User: The target is CurM from Halomicronema hongdechloris. Structures and outcomes alike are computed here, and nothing has been measured.
Target sequence: MLIRILDSHSKISAPCEIAFPKYFRRDWKRKTVNEKYKQICDYYSANFYLCKGNPQHLFQKIRRKEKKKSVVIKEPRQSLFLDKIYQDFADFKLIHLVRDARSVAMSPWFINNPKRGLEIWYRYNKSVLEVADNLKPSHKLIVRYEDLVEDTSTAIKKVVEFLGYAFEPKMLNYGKFKHADDEMLPR
Starting binder: GVLLVFQNPEAEAARVIENLERRFNPEQREELRRLVEAFRERGKMAEDPDETYQDTLDALFDLAARLLN

This is the structural model for those sequences.
């Protein structure tokens, strides 16, 4: 929900999750990761070989093609992106979307093993906080999932202000994502 | 979940340049330094910064690719 709302802003491009070869875990086949990444590079008219070692170049091509100022990436699943982000990026902002641990544990993903759900929730959120500890307050924001769902307009206005942009009412007119079946499933 | 926001293409390009400098010989480093200085001067004097920055960043990334090959 949040990433699609942000993508509707005139200054923000929020593409799908990207599996970066530079940061990808070794348990996937390197050929498969390279092929998926090349398809993304081709879509944005980016040089695969340059962008494979320099994800900054891909982000610039996204900005140019979309005519936008900011690129927002969802942290790639099963990647080392957060672990290694400071090697390639000196200046970025982090939005930590937190859901109540009990709600995660009782979600469809973990209902048959809620203790495992709590452990995964704890370890993941701890690792995010460790990365965020290196950021200035102006470069990190915690967003509660419950606040986003219960009062979307207020939550989005805070996010947009944090990014340094004016709120745009059309962001809430992404109305296909406000149906009950458009609500975010827990991770 | 986590969203990561990249709003500073100049800082992103600077980090690419820093990483490339570690691989370059002295002649390549000097050429890169002159281009970075020219980029910074053009950025300070730009009256239409969005398009000027984008063209300059594209040129820097393309130059970096040629120098690595």
The first step is Glu12Asp, on the binder's helix 1. How would you characterise its binding outcome?

Expert: Unchanged binding, by prediction, so the starting design remains the incumbent. Glu12 forms a salt bridge with the target's Arg63 and packs on its Gln56 and Phe89. Asp12 keeps the salt bridge and the Gln56 contact but loses Phe89. Both side chains are acidic, which probably explains why the shorter one still serves opposite an arginine.

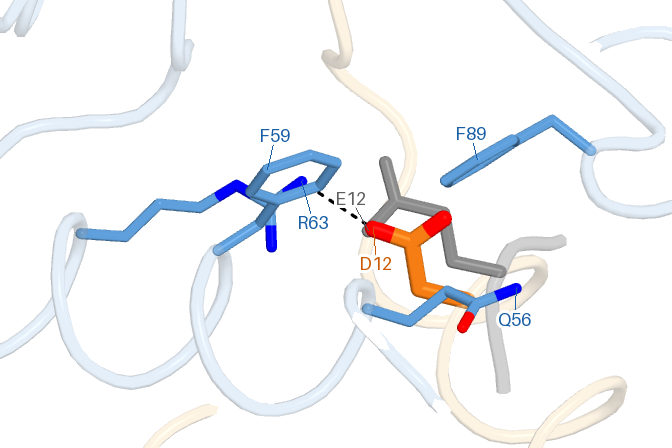
Glu12Asp, with the old side chain in gray, the new one in orange and the target's Gln56, Phe59, Arg63 and Phe89 in blue. These views use one predicted model apiece and draw its polar contacts as dashes; only those that persist from model to model count as bonds in the text.

User: Next is Leu57Phe, on helix 3. Is it affinity-enhancing, affinity-reducing or neutral toward the target?

Expert: Neutral, as modelled, and the incumbent stays. Leu57 packs on the target's Gln60, while Phe57 makes no steady contact with the target. The loss appears to cost little, perhaps because Leu57 touches only that one residue, and a polar one.

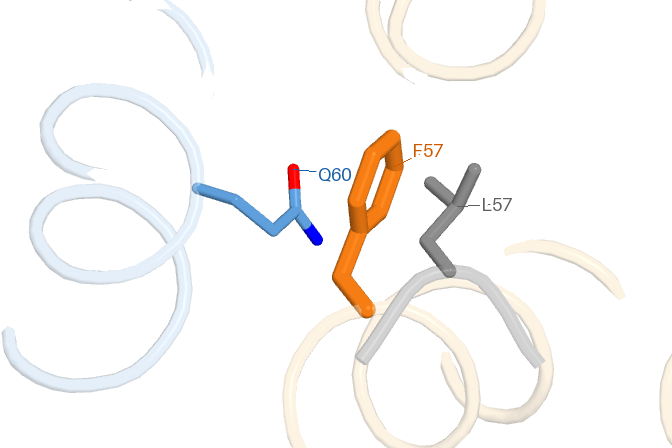
Leu57Phe beside the target's Gln60.

User: Now four swaps together: Val2Thr, Leu3Glu and Phe6Ile on strand 1, and Asp58Asn on helix 3. Does the set favour binding or disfavour it?

Expert: It disfavours it, with a large predicted loss, and the incumbent stays. In the incumbent, Val2 packs on the target's Leu82, Leu94 and Val128, and Leu3 on its Leu2, Ile3, Val72 and Ile95. Phe6 sits among Phe59, Ile73, Phe81, Ile85, Phe89 and Phe92, and Asp58 forms a salt bridge with Arg64. The variant can't be placed reliably, so its new contacts are unknown. A charged Glu3 in such oily surroundings is a likely problem, but the step can't separate the four swaps.

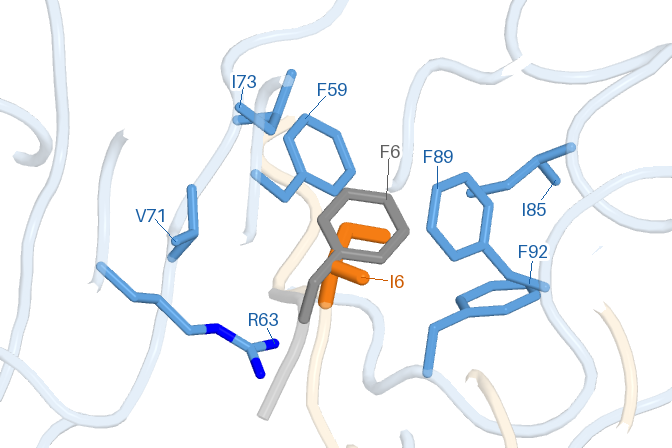
Phe6Ile among the target's Phe59, Arg63, Val71, Ile73, Ile85, Phe89 and Phe92.

User: Another four: Phe6His at the end of strand 1, Gln7Leu in the loop after it, and Gln54Asn and Phe61Tyr on helix 3. Would you expect them to destabilise the complex?

Expert: Yes, the complex is likely destabilised, by a plain margin, and the incumbent stays. Phe6 loses its broad aromatic packing, and His6 makes only slight contact around the target's Ser70, Val71 and Phe92. Gln7 hydrogen-bonds to Ser70, Lys93 and the backbone of Leu163, and Leu7 has none of those bonds. Asn54 still packs on Arg64 and now hydrogen-bonds to Arg63, while Tyr61 keeps Phe61's packing on Leu50, His57 and Gln60. The likelier trouble is therefore at 6 and 7, where a polar ring enters an oily pocket and an oily chain replaces a hydrogen-bonding one.

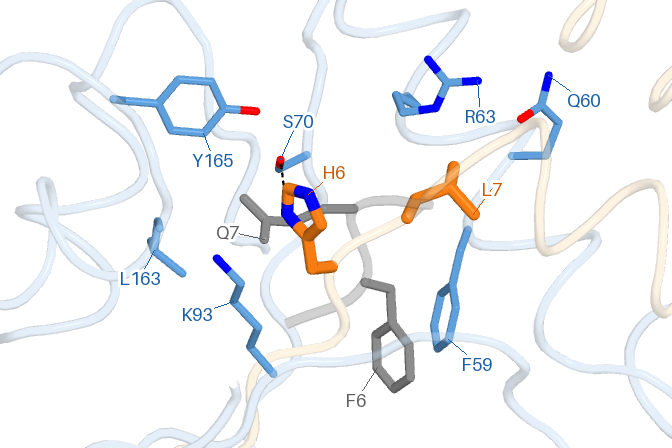
Phe6His and Gln7Leu near the target's Phe59, Gln60, Arg63, Ser70, Lys93, Leu163 and Tyr165.

User: A single swap on helix 3: Glu51Asn. Good or bad for binding?

Expert: Good, by prediction, and plainly so: the Asn51 design becomes the incumbent. Glu51 forms a salt bridge with the target's Arg64, and Asn51 replaces it with a hydrogen bond. Giving up a charge pair would not normally look helpful. Elsewhere, though, the binder's Asp48 gains a salt bridge with the target's Lys69, and Gln54 shifts its packing from Arg64 to Arg63. The new salt bridge may account for the gain.

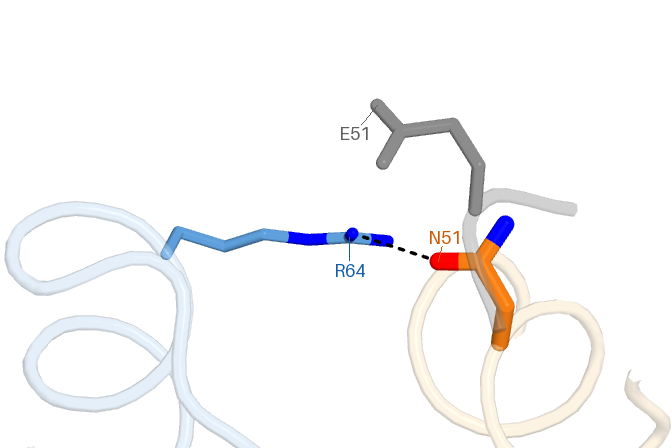
Glu51Asn at the target's Arg64, with the old binder laid onto the new pose.

User: On that design, Ala64Phe, near the end of helix 3. Is it an improvement over the incumbent?

Expert: No, it's a large step backward in the predictions, and the incumbent stays. Ala64 packs on the target's Leu50, but Phe64 finds no steady contact. The Asp48–Lys69 salt bridge disappears too, as does the hydrogen bond from Gln54's backbone to the target's Gln60. Phenylalanine is much larger than alanine, so it probably doesn't fit here without disturbing its surroundings.

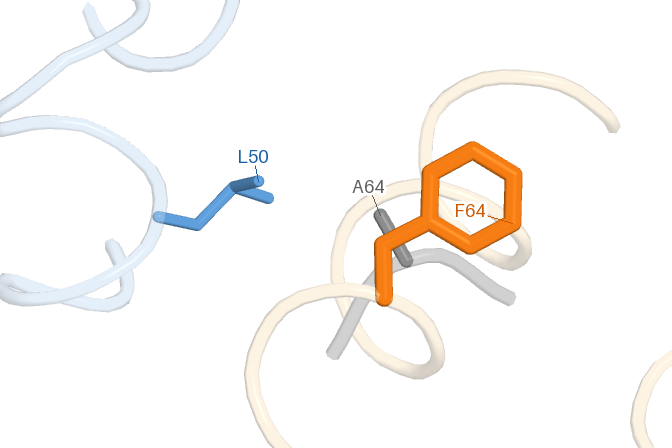
Ala64Phe beside the target's Leu50.

User: Four swaps: Gly1Ala and Leu3Phe on strand 1, Glu12Val on helix 1 and Gln54Leu on helix 3. How would you characterise the binding outcome?

Expert: Impaired binding, by a large predicted margin, and the incumbent stays. Ala1 keeps the backbone pairing with the target's Leu97. Phe3 keeps its pairing with Ile95 and even adds packing on Ile3 and Leu97. Leu54 packs on Gln60, Lys61 and Arg64, but the hydrogen bond from that position's backbone to Gln60 is gone. Val12 packs on Gln56 and Ala90 but gives up the salt bridge with Arg63. That lost charge pair is a plausible contributor, though the step doesn't isolate it.

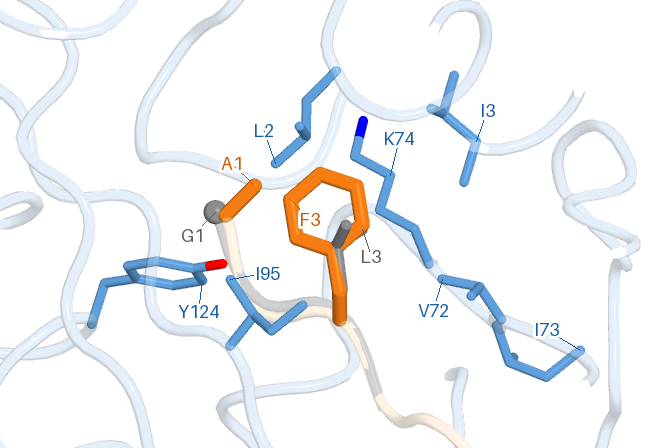
Gly1Ala and Leu3Phe near the target's Leu2, Ile3, Val72, Ile73, Lys74, Ile95 and Tyr124.

User: Another set: Glu12Ser on helix 1, with Leu57Lys, Phe61Tyr and Ala65Thr on helix 3. Is it affinity-enhancing, affinity-reducing or neutral?

Expert: Affinity-reducing, with a large predicted drop, and the incumbent stays. Before the swaps, Glu12 pairs with the target's Arg63, Leu57 packs on Gln60, Phe61 packs on Gln56 and His57, and Ala65 just grazes Asn47 and Leu50. No trustworthy pose emerges for the variant, so its contacts can't be compared. One likely factor is charge: Ser12 can't form the salt bridge, and Lys57 puts a positive charge on a helix facing the target's arginines.

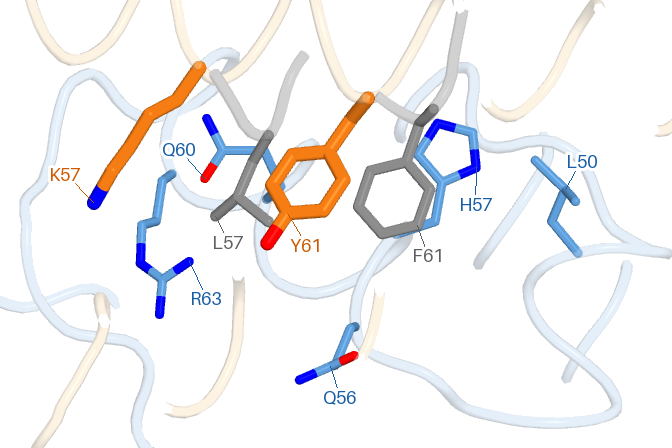
Leu57Lys and Phe61Tyr near the target's Leu50, Gln56, His57, Gln60 and Arg63, with the variant laid onto the earlier design's pose.

User: Two swaps: Gln54Met on helix 3 and Asn69Gln at the binder's last residue. Do they favour binding or disfavour it?

Expert: They favour it, by a plain predicted margin, and the pair joins the incumbent. Met54 keeps the backbone hydrogen bond to the target's Gln60 and the packing on Gln60 and Arg63, and adds packing on Arg64. Gln69 only grazes Asn47, where Asn69 had no steady contact. Met54 looks the likelier source, since a long, flexible side chain can lie along the arginines, but the two swaps came together.

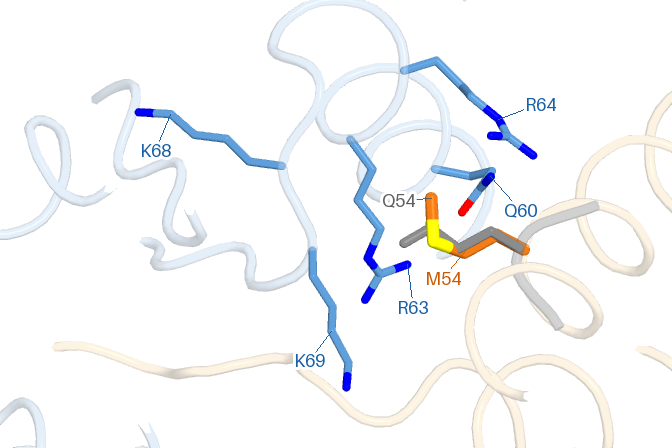
Gln54Met near the target's Gln60, Arg63, Arg64, Lys68 and Lys69.

User: Asn19Arg alone, on helix 1. Would you expect it to destabilise the complex?

Expert: Yes, the complex is likely destabilised, and by a lot; the incumbent stays. Locally the swap looks favourable: Asn19 only grazes the target's Asp88, while Arg19 packs on it and hydrogen-bonds to its backbone. Meanwhile Glu12 loses its salt bridge with Arg63, and Asp58 loses its contacts with Gln60. Those losses may outweigh the local gain.

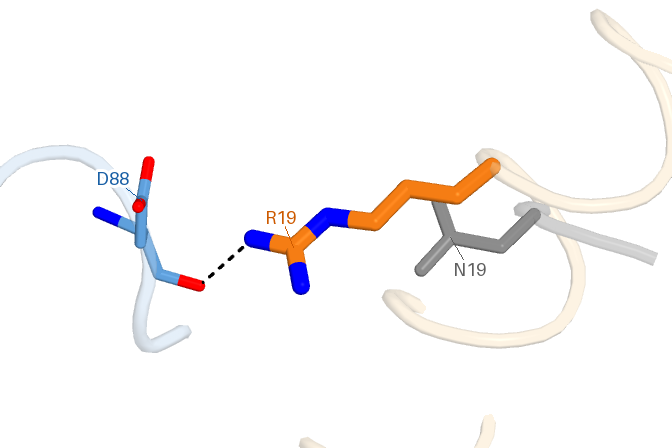
Asn19Arg beside the target's Asp88.

User: Arg19 again, now with company: Leu4Ile on strand 1, Asn19Arg on helix 1, and Asn51Glu and Tyr53Trp on helix 3. Good or bad for binding?

Expert: Good, by a plain predicted margin, and all four swaps enter the incumbent. Ile4 keeps the backbone pairing with the target's Ile73 and the packing on Phe81, Leu82, Ile85, Phe92 and Leu94. Arg19 now packs on Asn54 and hydrogen-bonds to Gln56, and Glu12 keeps its salt bridge. Glu51 restores the salt bridge with Arg64, which Asn51 was by now only grazing. Trp53, like Tyr53, has no steady contact. The regained charge pair may help, but credit can't be divided among the four.

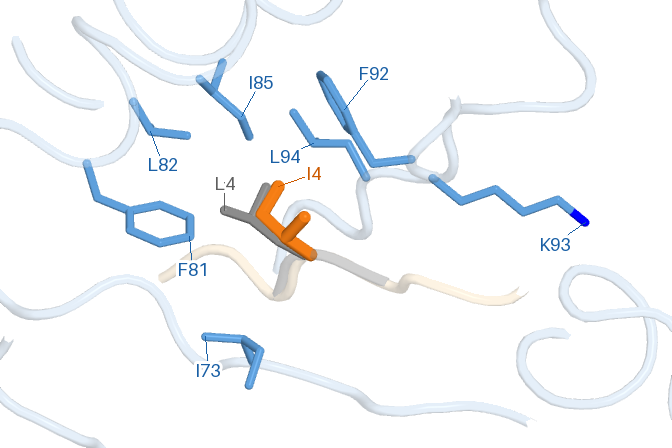
Leu4Ile among the target's Ile73, Phe81, Leu82, Ile85, Phe92, Lys93 and Leu94.

User: Gly1Ile at the start of strand 1, with Met54Ser on helix 3. Is the variant an improvement over the incumbent?

Expert: No, it's a large step backward, as predicted, and the incumbent stays. Ile1 keeps the backbone pairing with the target's Leu97 and adds packing on Leu97 and Lys74. Ser54 swaps Met54's packing on Arg64 for hydrogen bonds to Gln60 and Arg64. Nothing in these contacts explains so large a drop.

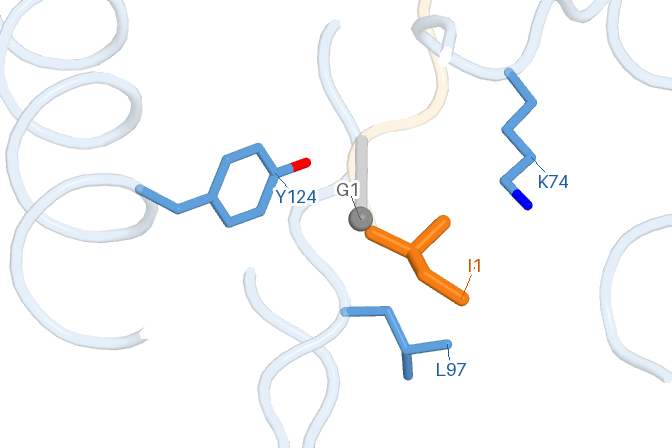
Gly1Ile near the target's Lys74, Leu97 and Tyr124.

User: Four swaps: Phe6Val on strand 1, Glu12Gln on helix 1, and Leu57Ile and Leu68Tyr on helix 3. How would you characterise the outcome?

Expert: Impaired binding, by a plain predicted margin, and the incumbent stays. Val6 still packs on the target's Phe59 and Phe89 but loses Val71, Ile73 and Phe92, along with the backbone hydrogen bond to Arg63. Gln12 hydrogen-bonds to Gln56 and Arg63 in place of the salt bridge. Ile57 still packs on Gln60, and Tyr68 loses only a slight touch on Leu50. The smaller side chain at 6 probably fills the aromatic pocket less well, though other swaps may contribute.

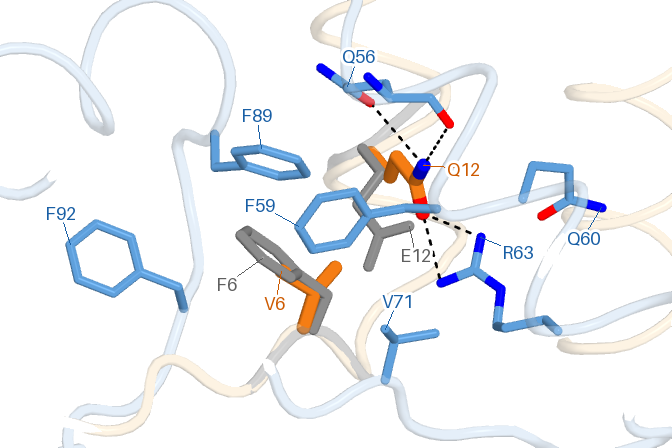
Phe6Val and Glu12Gln near the target's Gln56, Phe59, Gln60, Arg63, Val71, Phe89 and Phe92.

User: Leu3Gln on strand 1 and Gln7Glu in the loop. Affinity-enhancing, affinity-reducing or neutral?

Expert: Affinity-reducing, plainly, in the predictions, and the incumbent stays. Gln3 keeps the backbone pairing with the target's Ile95 but packs only on Ile3 and Val72, losing Leu2, Lys74 and Ile95. Glu7 gains a salt bridge with Lys93 and keeps Ser70, but loses the hydrogen bond to Leu163's backbone. A polar side chain at 3 probably suits that oily patch poorly, though the Glu7 swap can't be ruled out.

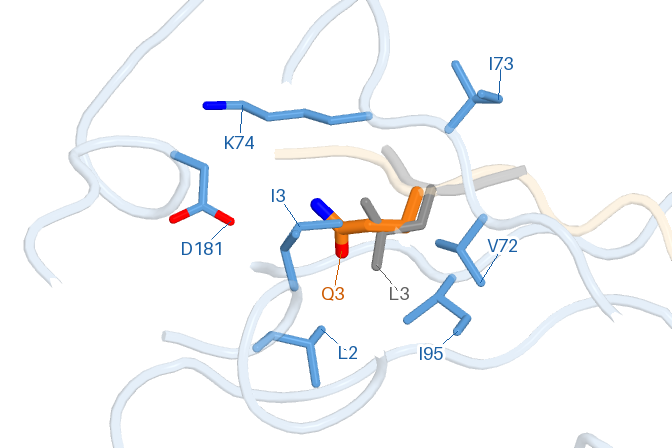
Leu3Gln near the target's Leu2, Ile3, Val72, Ile73, Lys74, Ile95 and Asp181.

User: Gly1Ser on strand 1 and Arg19Lys on helix 1. Do they favour binding or disfavour it?

Expert: Neither, it seems, from the predictions, so the incumbent stays. Ser1 keeps the backbone pairing with the target's Leu97 and adds a hydrogen bond to Glu183. Lys19 only grazes Asn54 and Asp88, losing Arg19's hydrogen bond to Gln56. The small gain and small loss may offset each other.

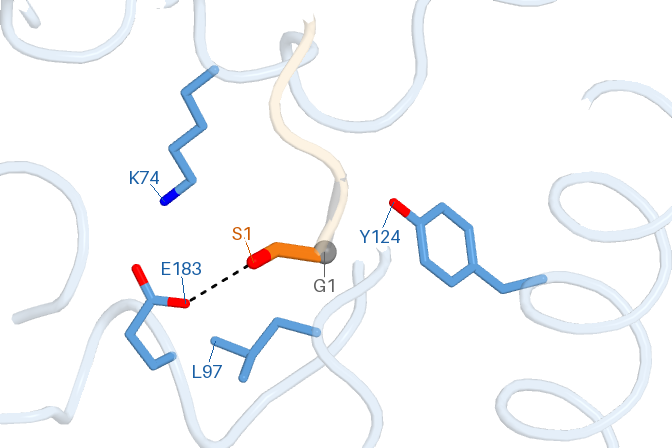
Gly1Ser near the target's Lys74, Leu97, Tyr124 and Glu183.

User: Gly1Ala, Val5Ile and Phe6Val on strand 1, with Ala65Met on helix 3. Would you expect them to destabilise the complex?

Expert: Yes, the complex is likely destabilised, by a large margin, and the incumbent stays. Ala1 keeps its backbone pairing, Ile5 adds packing on the target's Lys93 and Ile95, and Met65 packs on Leu50 and His57. Val6, however, packs only on Phe89, losing Phe59, Val71, Ile73 and Phe92. Once again the smaller side chain at 6 is a likely weakness, though not an isolated one.

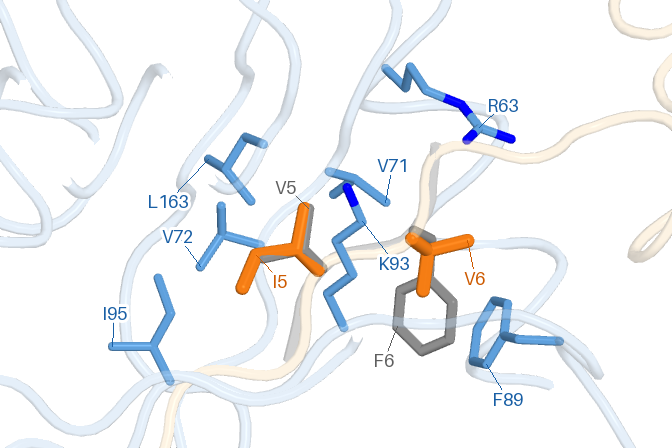
Val5Ile and Phe6Val near the target's Arg63, Val71, Val72, Phe89, Lys93, Ile95 and Leu163.

User: Which design is the overall best, and what does this target want from a binder?

Expert: The best is the incumbent carrying Leu4Ile, Asn19Arg, Tyr53Trp, Gln54Met and Asn69Gln, with Glu51 back in place. It is predicted to be far better than the start.
Final binder: GVLIVFQNPEAEAARVIERLERRFNPEQREELRRLVEAFRERGKMAEDPDETWMDTLDALFDLAARLLQ

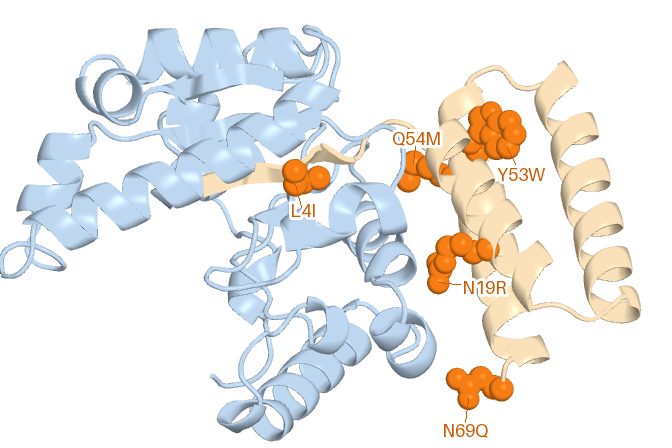
The whole final complex, with the target in pale blue, the binder in pale orange and the side chains that differ from the start as orange spheres.

The predictions favor a binder whose first strand pairs, backbone to backbone, with the target's strands, and whose side chains there are mostly oily. Position 3 wants an oily residue against Leu2, Ile3, Val72 and Ile95; both sets with a polar or charged residue there lose. Position 4 accepts leucine or isoleucine. Position 6 is best left as phenylalanine, since every set that replaces it with isoleucine, histidine or valine loses, though always alongside other swaps. Gln7, which hydrogen-bonds to Ser70 and Lys93, is also best kept.

The helices meet a positively charged stretch. Position 12 wants an acid for Arg63: aspartate alone matches glutamate, while the sets with valine, serine or glutamine lose. Asp55 and Asp58 pair with Arg64. Position 51 can be glutamate or asparagine, depending on its surroundings, and methionine looks promising at 54. Arginine at 19 depends on context, failing alone but belonging to a winning set.

Avoid bulk at 64, where phenylalanine alone is predicted to do great harm. Be wary, too, of judging a swap by its own new contacts: several gain contacts locally while the design as a whole is predicted to bind less well.